# Nanobody replacements against a Halanaerobiales ATP-binding cassette domain-containing protein

Target: MLIDGNAVEIKNLVKKYPGVEALQGVDINFPAGRITGLIGPNGSGKSTILKSIVGLVKPSRGELLVFGQKLDRRLKEKVAFLPEINHLYKNMKIVQIIDFFQSQFSTFERKRALEILDFMNLKPEMRIKSLSKGMAGRVKLVLTMARNVPLIVMDEPLAGIDPQSRARILEGLINEYDAEKQTIILSTHEVLEAERFFDYVVFLEYGTVKLQGNADDLRSEHGMSIQDLVKEVFI

Starting nanobody, numbered sequentially along the chain: EVQLVESGGGLVQAGGSLRLSCVASGITDDLDFMAWYRQPPGNERDWVATIEGIYEFYADSVKGRFTVSRDNAKNTLYLQMNSLEPEDTATYYCWDPPNDIWGQGTLVTVSS

Predicted starting complex, target first:
């Protein structure tokens, strides 16, 4: 199936928490079949947007459509997101958490999970509690990319990972990604080695969109890299 | 500080139903990520069900019989247990994974 148009459409989306307006009426279109970078400093609303897309957070106002449809329980079949694995699975081996995810998601492909795990230089026998933060991040990516779904959402997937490993993880993401059938949205506050993989970017600060567009067009229009543009947009 | 208190346990005949409640206090956010576990007599705690955002996940042993739900206005997590079997006998606990807080448990006994 060819993906066309927008995978996610957000119109005037507001999210309020006690004492703070995390999203202040944002408008964002996430193009289908593309890798989109959601870029901004910590506290800019990135996590709130991503959690809203995947149905973990309910917006206060506005519209949010995933592949043209309002959020419902069937979103589990359409979206994969980075799981929380610290406390829930700390006594498991990696292979056990893989088997657990296979039991919970019909879209989870065990063989693919093991192949990606090998690429990430991790062994199925390793225990979750013995992993570094960077290694735990790689496990989260394995569990996410092993899902055969049209939308993949990642909140700070490269945080706590060394620069060389970030590049390897992004190369692995591209190798496993099917642009004809899949869309990727990932957030980051650092664009270092990631920007060359973004087809589309969204710059977010204080719960508002500062800039968005095709990455190549933005580089051409402003005459600079996305990394340099981050410095100008966020001062 | 988060505190969790389970209730609704008791003695029930096989084939019967119970609804467990877990009331949360000290929560500043919605009950977005909560879980039910159970500990059969003499055994380790087993996972039963998880609710995360709009998603519900169930252990194979309880699929189709148990339903997890929440009422954020009451800060309460529920476990509706239908078609109970003697193997469901256990102390049932709710868990708040983000804060790693457990309730004290409520005992369910299913007689044949």
């Amino acid at each position: 199936m060819l993906i066309d148009g927008n995978a996610v459409e957000i119109k005037n989306l507001v999210k309020k928490y006690p004492g703070v307006e995390a999203l202040q009426g944002v408008d964002i279109n996430f193009p289908a079949g593309r890798i989109t970078g959601l870029i901004g400093p910590n506290g800019s609303g990135k996590s709130t947007i991503l959690k809203s897309i995947v149905g973990l957070v309910k917006p206060s106002r506005g519209e949010l459509l995933v592949f043209g449809q309002k959020l419902d329980r069937r979103l589990k079949e359409k979206v994969a997101f980075l799981p929380e694995i610290n406390h829930l699975y700390k006594n498991m081996k990696i292979v056990q958490i893989i088997d657990f995810f296979q039991s919970q998601f019909s879209t989870f492909e065990r063989k693919r999970a093991l192949e990606i795990l090998d690429f990430m230089n991790l062994k199925p026998e390793m225990r979750i509690k013995s992993l570094s933060k960077g290694m735990a991040g790689r496990v989260k990516l394995v569990l996410t990319m092993a899902r055969n779904v049209p939308l993949i959402v990642m909140d700070e997937p490269l945080a706590g990972i060394d620069p060389q490993s970030r590049a390897r993880i992004l190369e692995g993401l591209i190798n496993e990604y099917d642009a004809e059938k899949q869309t990727i949205i990932l957030s980051t506050h650092e664009v270092l080695e990631a920007e060359r993989f973004f087809d589309y970017v969204v710059f977010l600060e204080y719960g508002t969109v500062k800039l968005q567009g095709n990455a190549d067009d933005l580089r051409s229009e402003h005459g600079m890299s996305i990394q340099d543009l981050v410095k100008e947009v966020f001062i | 500080e988060v505190q969790l208190v389970e209730s609704g346990g008791g003695l029930v005949q096989a084939g019967g139903s119970l609804r467990l409640s877990c009331v949360a206090s000290g929560i500043t956010d919605d009950l977005d990520f909560m879980a039910w576990y159970r500990q059969p007599p003499g055994n380790e705690r087993d996972w039963v069900a998880t609710i995360e955002g709009i998603y519900e996940f169930y252990a194979d042993s309880v699929k189709g019989r148990f339903t997890v739900s929440r009422d954020n206005a009451k800060n309460t997590l529920y476990l509706q247990m239908n078609s109970l079997e003697p193997e469901d006998t256990a102390t049932y606990y709710c868990w708040d994974p983000p804060n790693d807080i457990w309730g004290q448990g409520t005992l369910v006994t299913v007689s044949s």

All structures and binding changes below were predicted by computation, and none was checked experimentally.

## Step 1: Y55D and E56Y

Y55D with E56Y was strongly disfavored by the calculation. In the binder's CDR2, Y55 had hydrogen-bonded to the backbone of target V54 and packed against V54, L56, K76 and F81, while E56 formed a salt bridge with target R73. The variant had no reliable binding pose, plausibly because it put a charge among nonpolar groups and removed one beside an arginine.

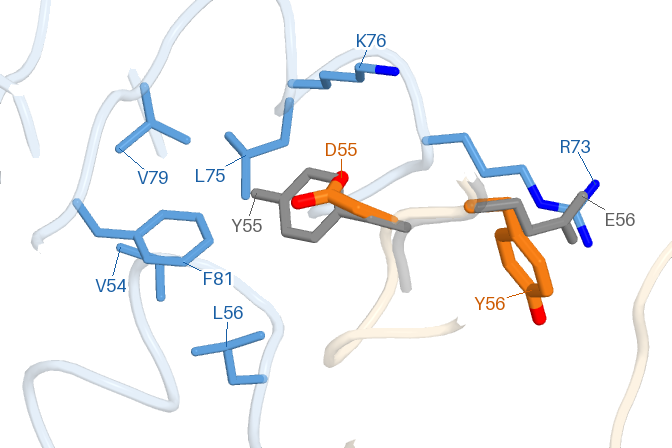
Y55D and E56Y overlaid on the earlier pose near target V54, R73 and F81, with old side chains gray, new ones orange and target residues blue. The close-ups each come from a single predicted structure, whose polar contacts are dashed; some don't hold up in repeat predictions, and the text doesn't count them.

## Step 2: E52Y and Y55F

Together, E52Y and Y55F were predicted to boost binding, and this variant became the current lead. E52 had packed only on target L56, whereas tyrosine also reached F81, P83, E84 and I85 and hydrogen-bonded to the E84 backbone. F55 gave up the hydroxyl's hydrogen bond and the contact with target L56, but added V79 and F105.

The pose shifted too: binder I54 moved its backbone hydrogen bond from target G55 to V54, and binder D32 and F33 met target L56 and I85, respectively. Better coverage of this largely hydrophobic surface probably helped, though neither replacement could be credited alone.

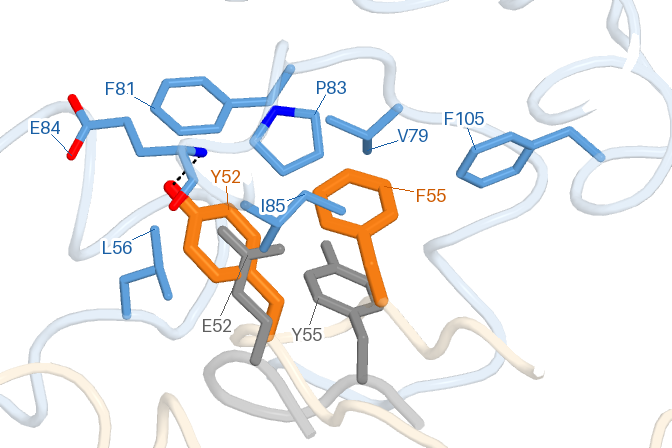
E52Y and Y55F beside target L56, V79, F81, I85 and F105.

## Step 3: E56D

The calculation favored E56D, which was carried forward. In the shifted pose, E56 already formed salt bridges with target R73 and K76. Aspartate kept them and also packed against R73. The shorter, less flexible side chain may have held the same charge more snugly against these basic residues.

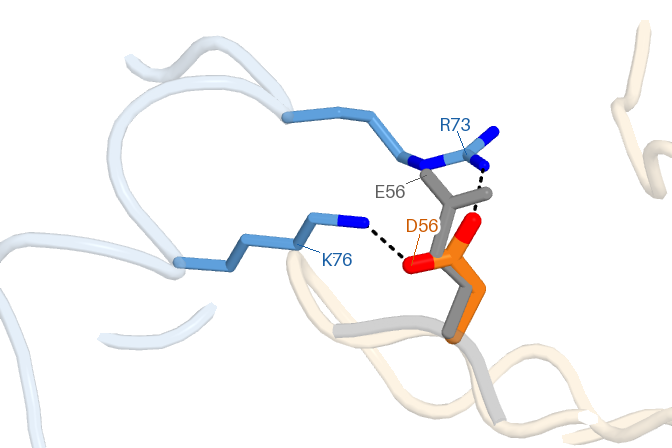
E56D with target R73 and K76.

## Step 4: F55Q and D56I

F55Q plus D56I was predicted to diminish binding sharply. Glutamine put a polar amide where the ring had lain against target V54, V79, F81 and F105, and isoleucine could not pair with target R73 or K76. No dependable pose emerged, and either loss could have been responsible.

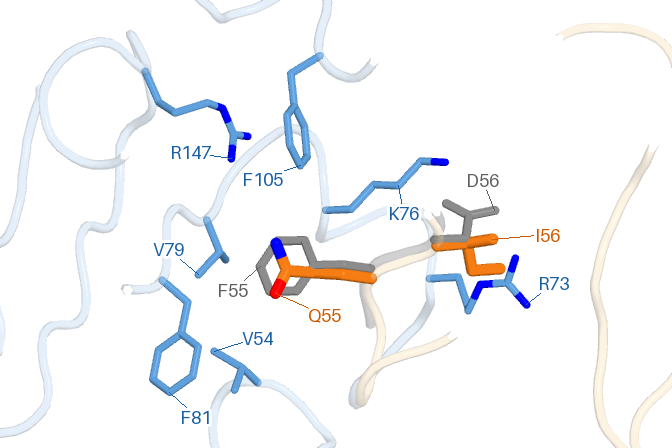
F55Q and D56I superimposed on the earlier pose, near target R73, K76, F81 and F105.

## Step 5: I54L

I54L was disfavored relative to the current lead. Isoleucine had packed against target V54, L75, K76 and V79. Leucine kept the backbone hydrogen bond and packing with V54, but traded the rest for L71, and binder F55 lost touch with target V54. Since the two side chains are isomers, the site appeared sensitive to shape, with branching near the backbone fitting better.

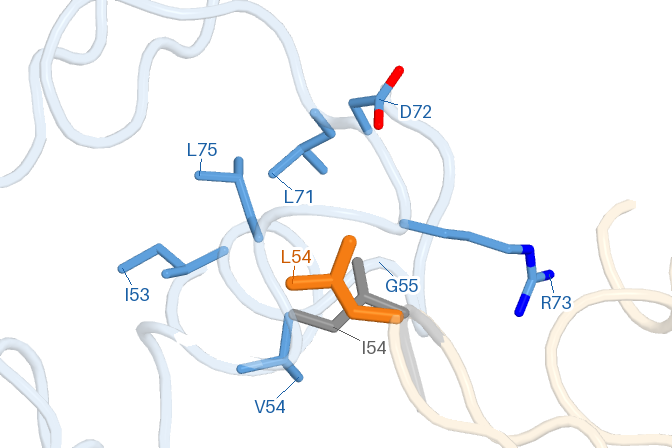
I54L among target V54, L71 and L75.

## Step 6: F55W and Y58F

Predicted binding fell with F55W and Y58F. Tryptophan still touched target K76, F81 and F105 but lost V54 and V79, and binder F57 came away from target F100. Binder position 58 kept its backbone hydrogen bond to target Q104. This suggested that the larger ring at 55 fitted poorly, although it was not tried alone.

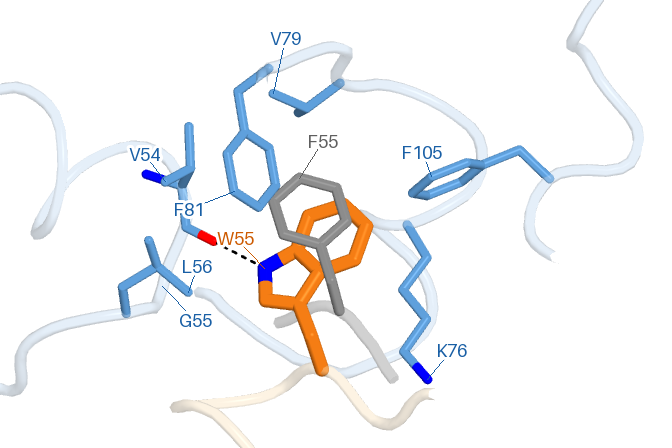
F55W near target V54, V79, F81 and F105.

## Step 7: G53W and F55Y

The calculation strongly disfavored G53W combined with F55Y. Binder G53 had only grazed target V54, G55, L56 and R73, while F55 filled the neighboring hydrophobic site. The variant had no trustworthy pose. Tyrosine at 55 had been compatible with the starting pose, so crowding by tryptophan at 53 was the likelier cause.

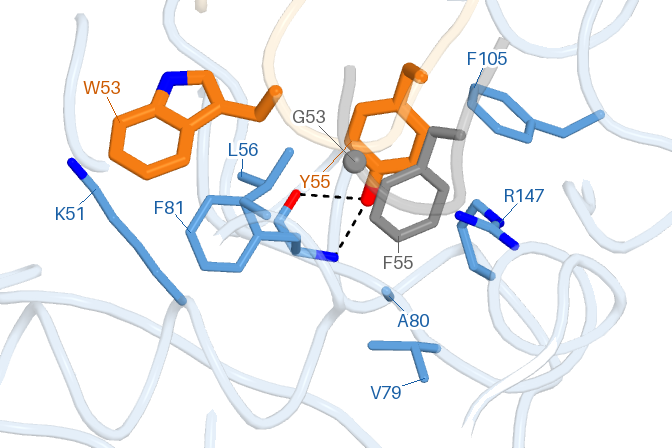
G53W and F55Y near target K51, L56, F81 and F105.

## Step 8: D30L and Y58F

D30L with Y58F left predicted binding about the same, and the current lead stayed. In CDR1, D30 had packed on target K58 and formed a salt bridge with it, whereas leucine found no stable partner. Binder F58 retained the backbone hydrogen bond to target Q104, and binder R70 came near the like-charged target R73. Neither that salt bridge nor the tyrosine hydroxyl seemed essential.

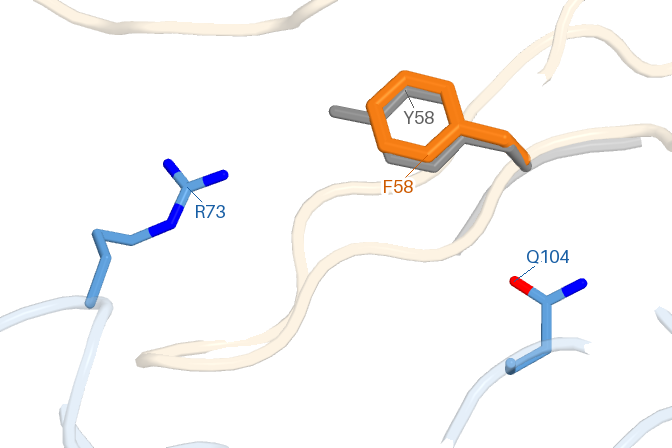
Y58F with target R73 and Q104.

## Step 9: I54D and F55S

A large drop in binding was predicted for I54D with F55S. The original side chains had together covered target V54, L75, K76, V79, F81 and F105. Small polar residues would probably leave that surface unfilled, and burying aspartate costs it favorable contact with water. The variant did not settle into a credible pose.

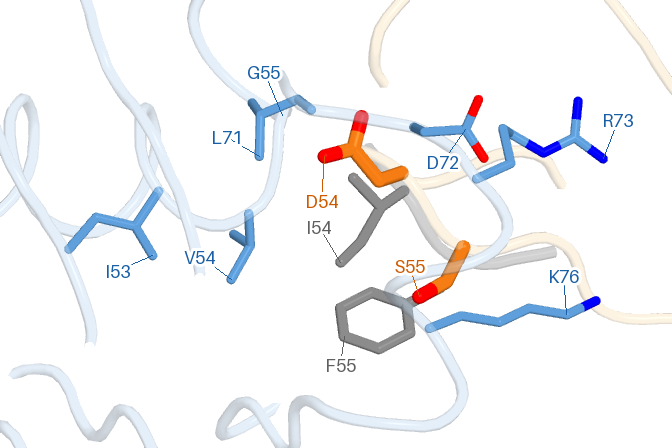
I54D and F55S placed on the earlier pose, near target V54, L71, R73 and K76.

## Step 10: Y52R and I54L

Y52R and I54L were heavily disfavored as a pair. Y52 had packed on target L56, F81 and I85 and hydrogen-bonded to the E84 backbone, and no convincing pose remained after the replacements. I54L alone had done less harm, so arginine apparently added to the damage, perhaps by bringing a flexible, charged chain onto a surface suited to a ring.

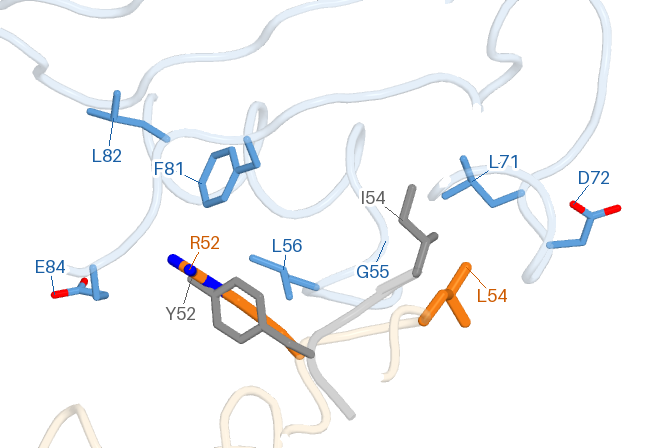
Y52R and I54L near target L56, L71, F81 and E84.

## Step 11: I51E

The calculation was essentially indifferent to I51E, so it was not kept. Isoleucine had only brushed target R73, and glutamate formed a salt bridge with it. Binder D30 also paired with target K15, and binder I54 reached target L71. These extra contacts did not explain the flat result, although exposed salt bridges often barely repay the cost of displacing water.

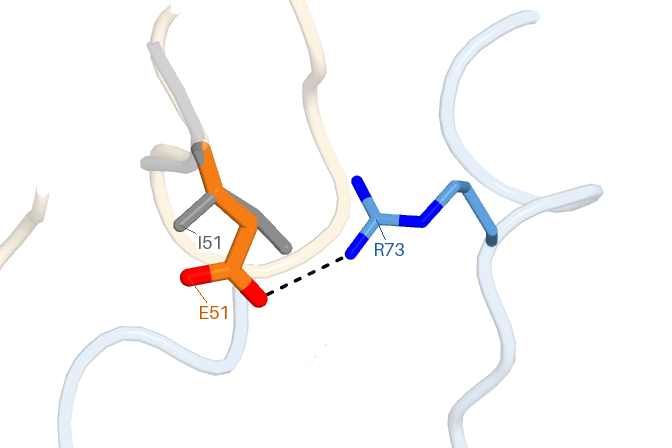
I51E beside target R73.

## Step 12: G53D

On its own, G53D was predicted to diminish binding severely. Glycine had sat close to target V54, G55 and L56, and with aspartate the pose could no longer be assigned reliably. Taken with step 7, this suggested that there was little room for a side chain, or that CDR2 needed a backbone conformation that glycine adopts most easily.

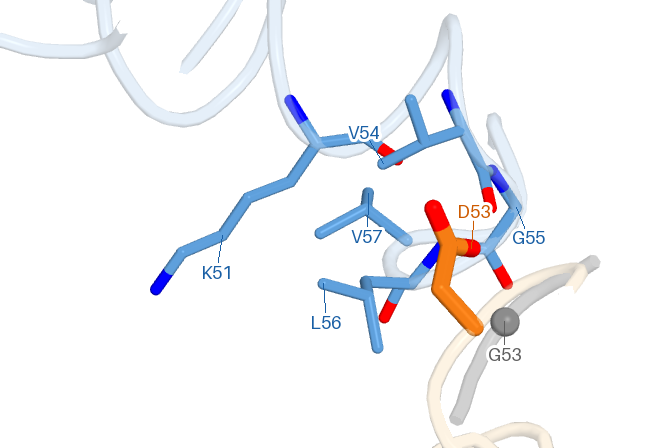
G53D mapped onto the earlier pose, next to target K51, V54, G55 and L56.

## Step 13: D32G and F33Y

D32G with F33Y was favored by the calculation and became the current lead. In CDR1, D32 had packed against target L56, whereas glycine only skimmed G55 and L56. Y33 preserved the ring's packing on target I85 and H87 and added a hydrogen bond to H87, while binder D30 stopped packing on target K58. The gain could have come from the new hydrogen bond, from removing a charge beside a leucine, or from both.

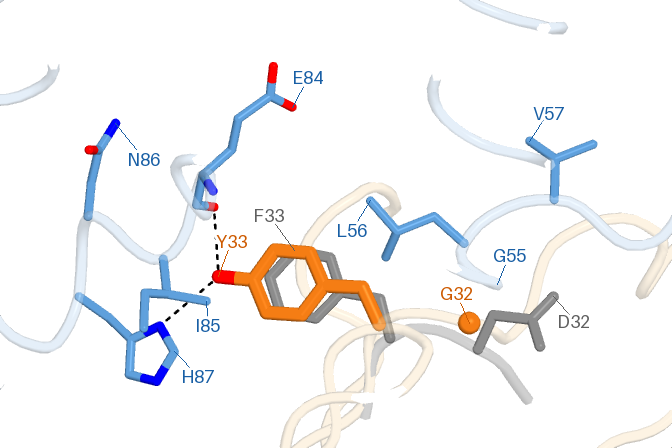
D32G and F33Y near target G55, L56, I85 and H87.

## Step 14: D30Y and D56E

D30Y with D56E made little difference to predicted binding and was not adopted. Tyrosine exchanged the salt bridge with target K15 for packing on target L56, V57 and K58 and a hydrogen bond to the G55 backbone. Binder E56 made the same contacts with target R73 and K76 as aspartate had. Given step 3, a gain at 30 might have offset a loss at 56, but the two were not separated.

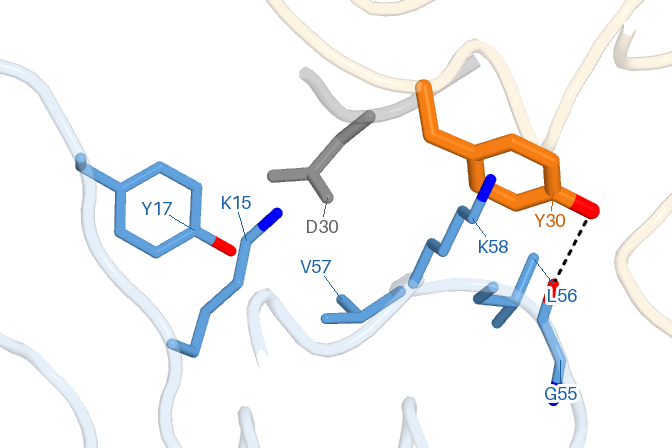
D30Y near target K15, G55, L56, V57 and K58.

## The final design and the target's preferences

The best design came from step 13 and carried D32G, F33Y, E52Y, Y55F and E56D. It had a confidently modelled interface and was predicted to bind far better than the starting nanobody.

Final sequence: EVQLVESGGGLVQAGGSLRLSCVASGITDDLGYMAWYRQPPGNERDWVATIYGIFDFYADSVKGRFTVSRDNAKNTLYLQMNSLEPEDTATYYCWDPPNDIWGQGTLVTVSS

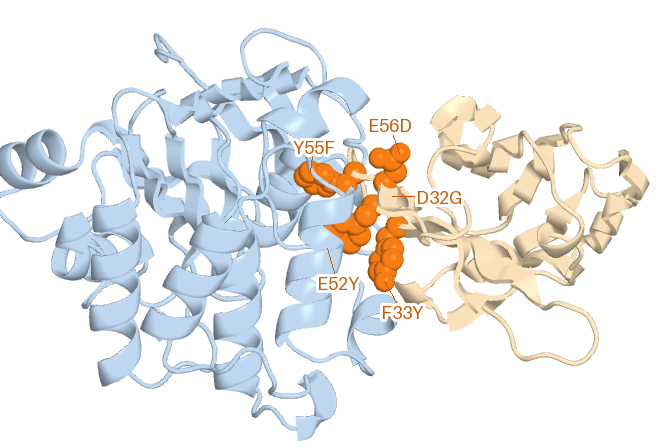
The final complex, with the target pale blue, the binder pale orange and side chains that differ from the start as orange spheres.

The predictions favored an interface centered on a closely fitted CDR2. On the binder, that meant tyrosine at 52 across target L56, F81 and I85, glycine at 53, isoleucine at 54 against target V54, L75 and V79, and phenylalanine at 55 reaching target F81 and F105. Position 56 was best served by an acid facing target R73 and K76, with aspartate preferred in the direct comparison.

Around this core, the calculation favored glycine at binder position 32 together with tyrosine at 33, which hydrogen-bonded to target H87. Binder Y37, T50 and W95 also met H87, while W47 and F57 covered target L88 and F100, though these binder positions were never varied. Binder positions 30, 51 and 58 appeared more tolerant, and added contacts at 30 or 51 brought no clear predicted gain.

The predictions argued against a side chain at binder position 53 and against leucine at 54. They also disfavored combinations that put arginine at 52, aspartate at 54, tryptophan or a polar nonaromatic residue at 55, or an uncharged residue at 56.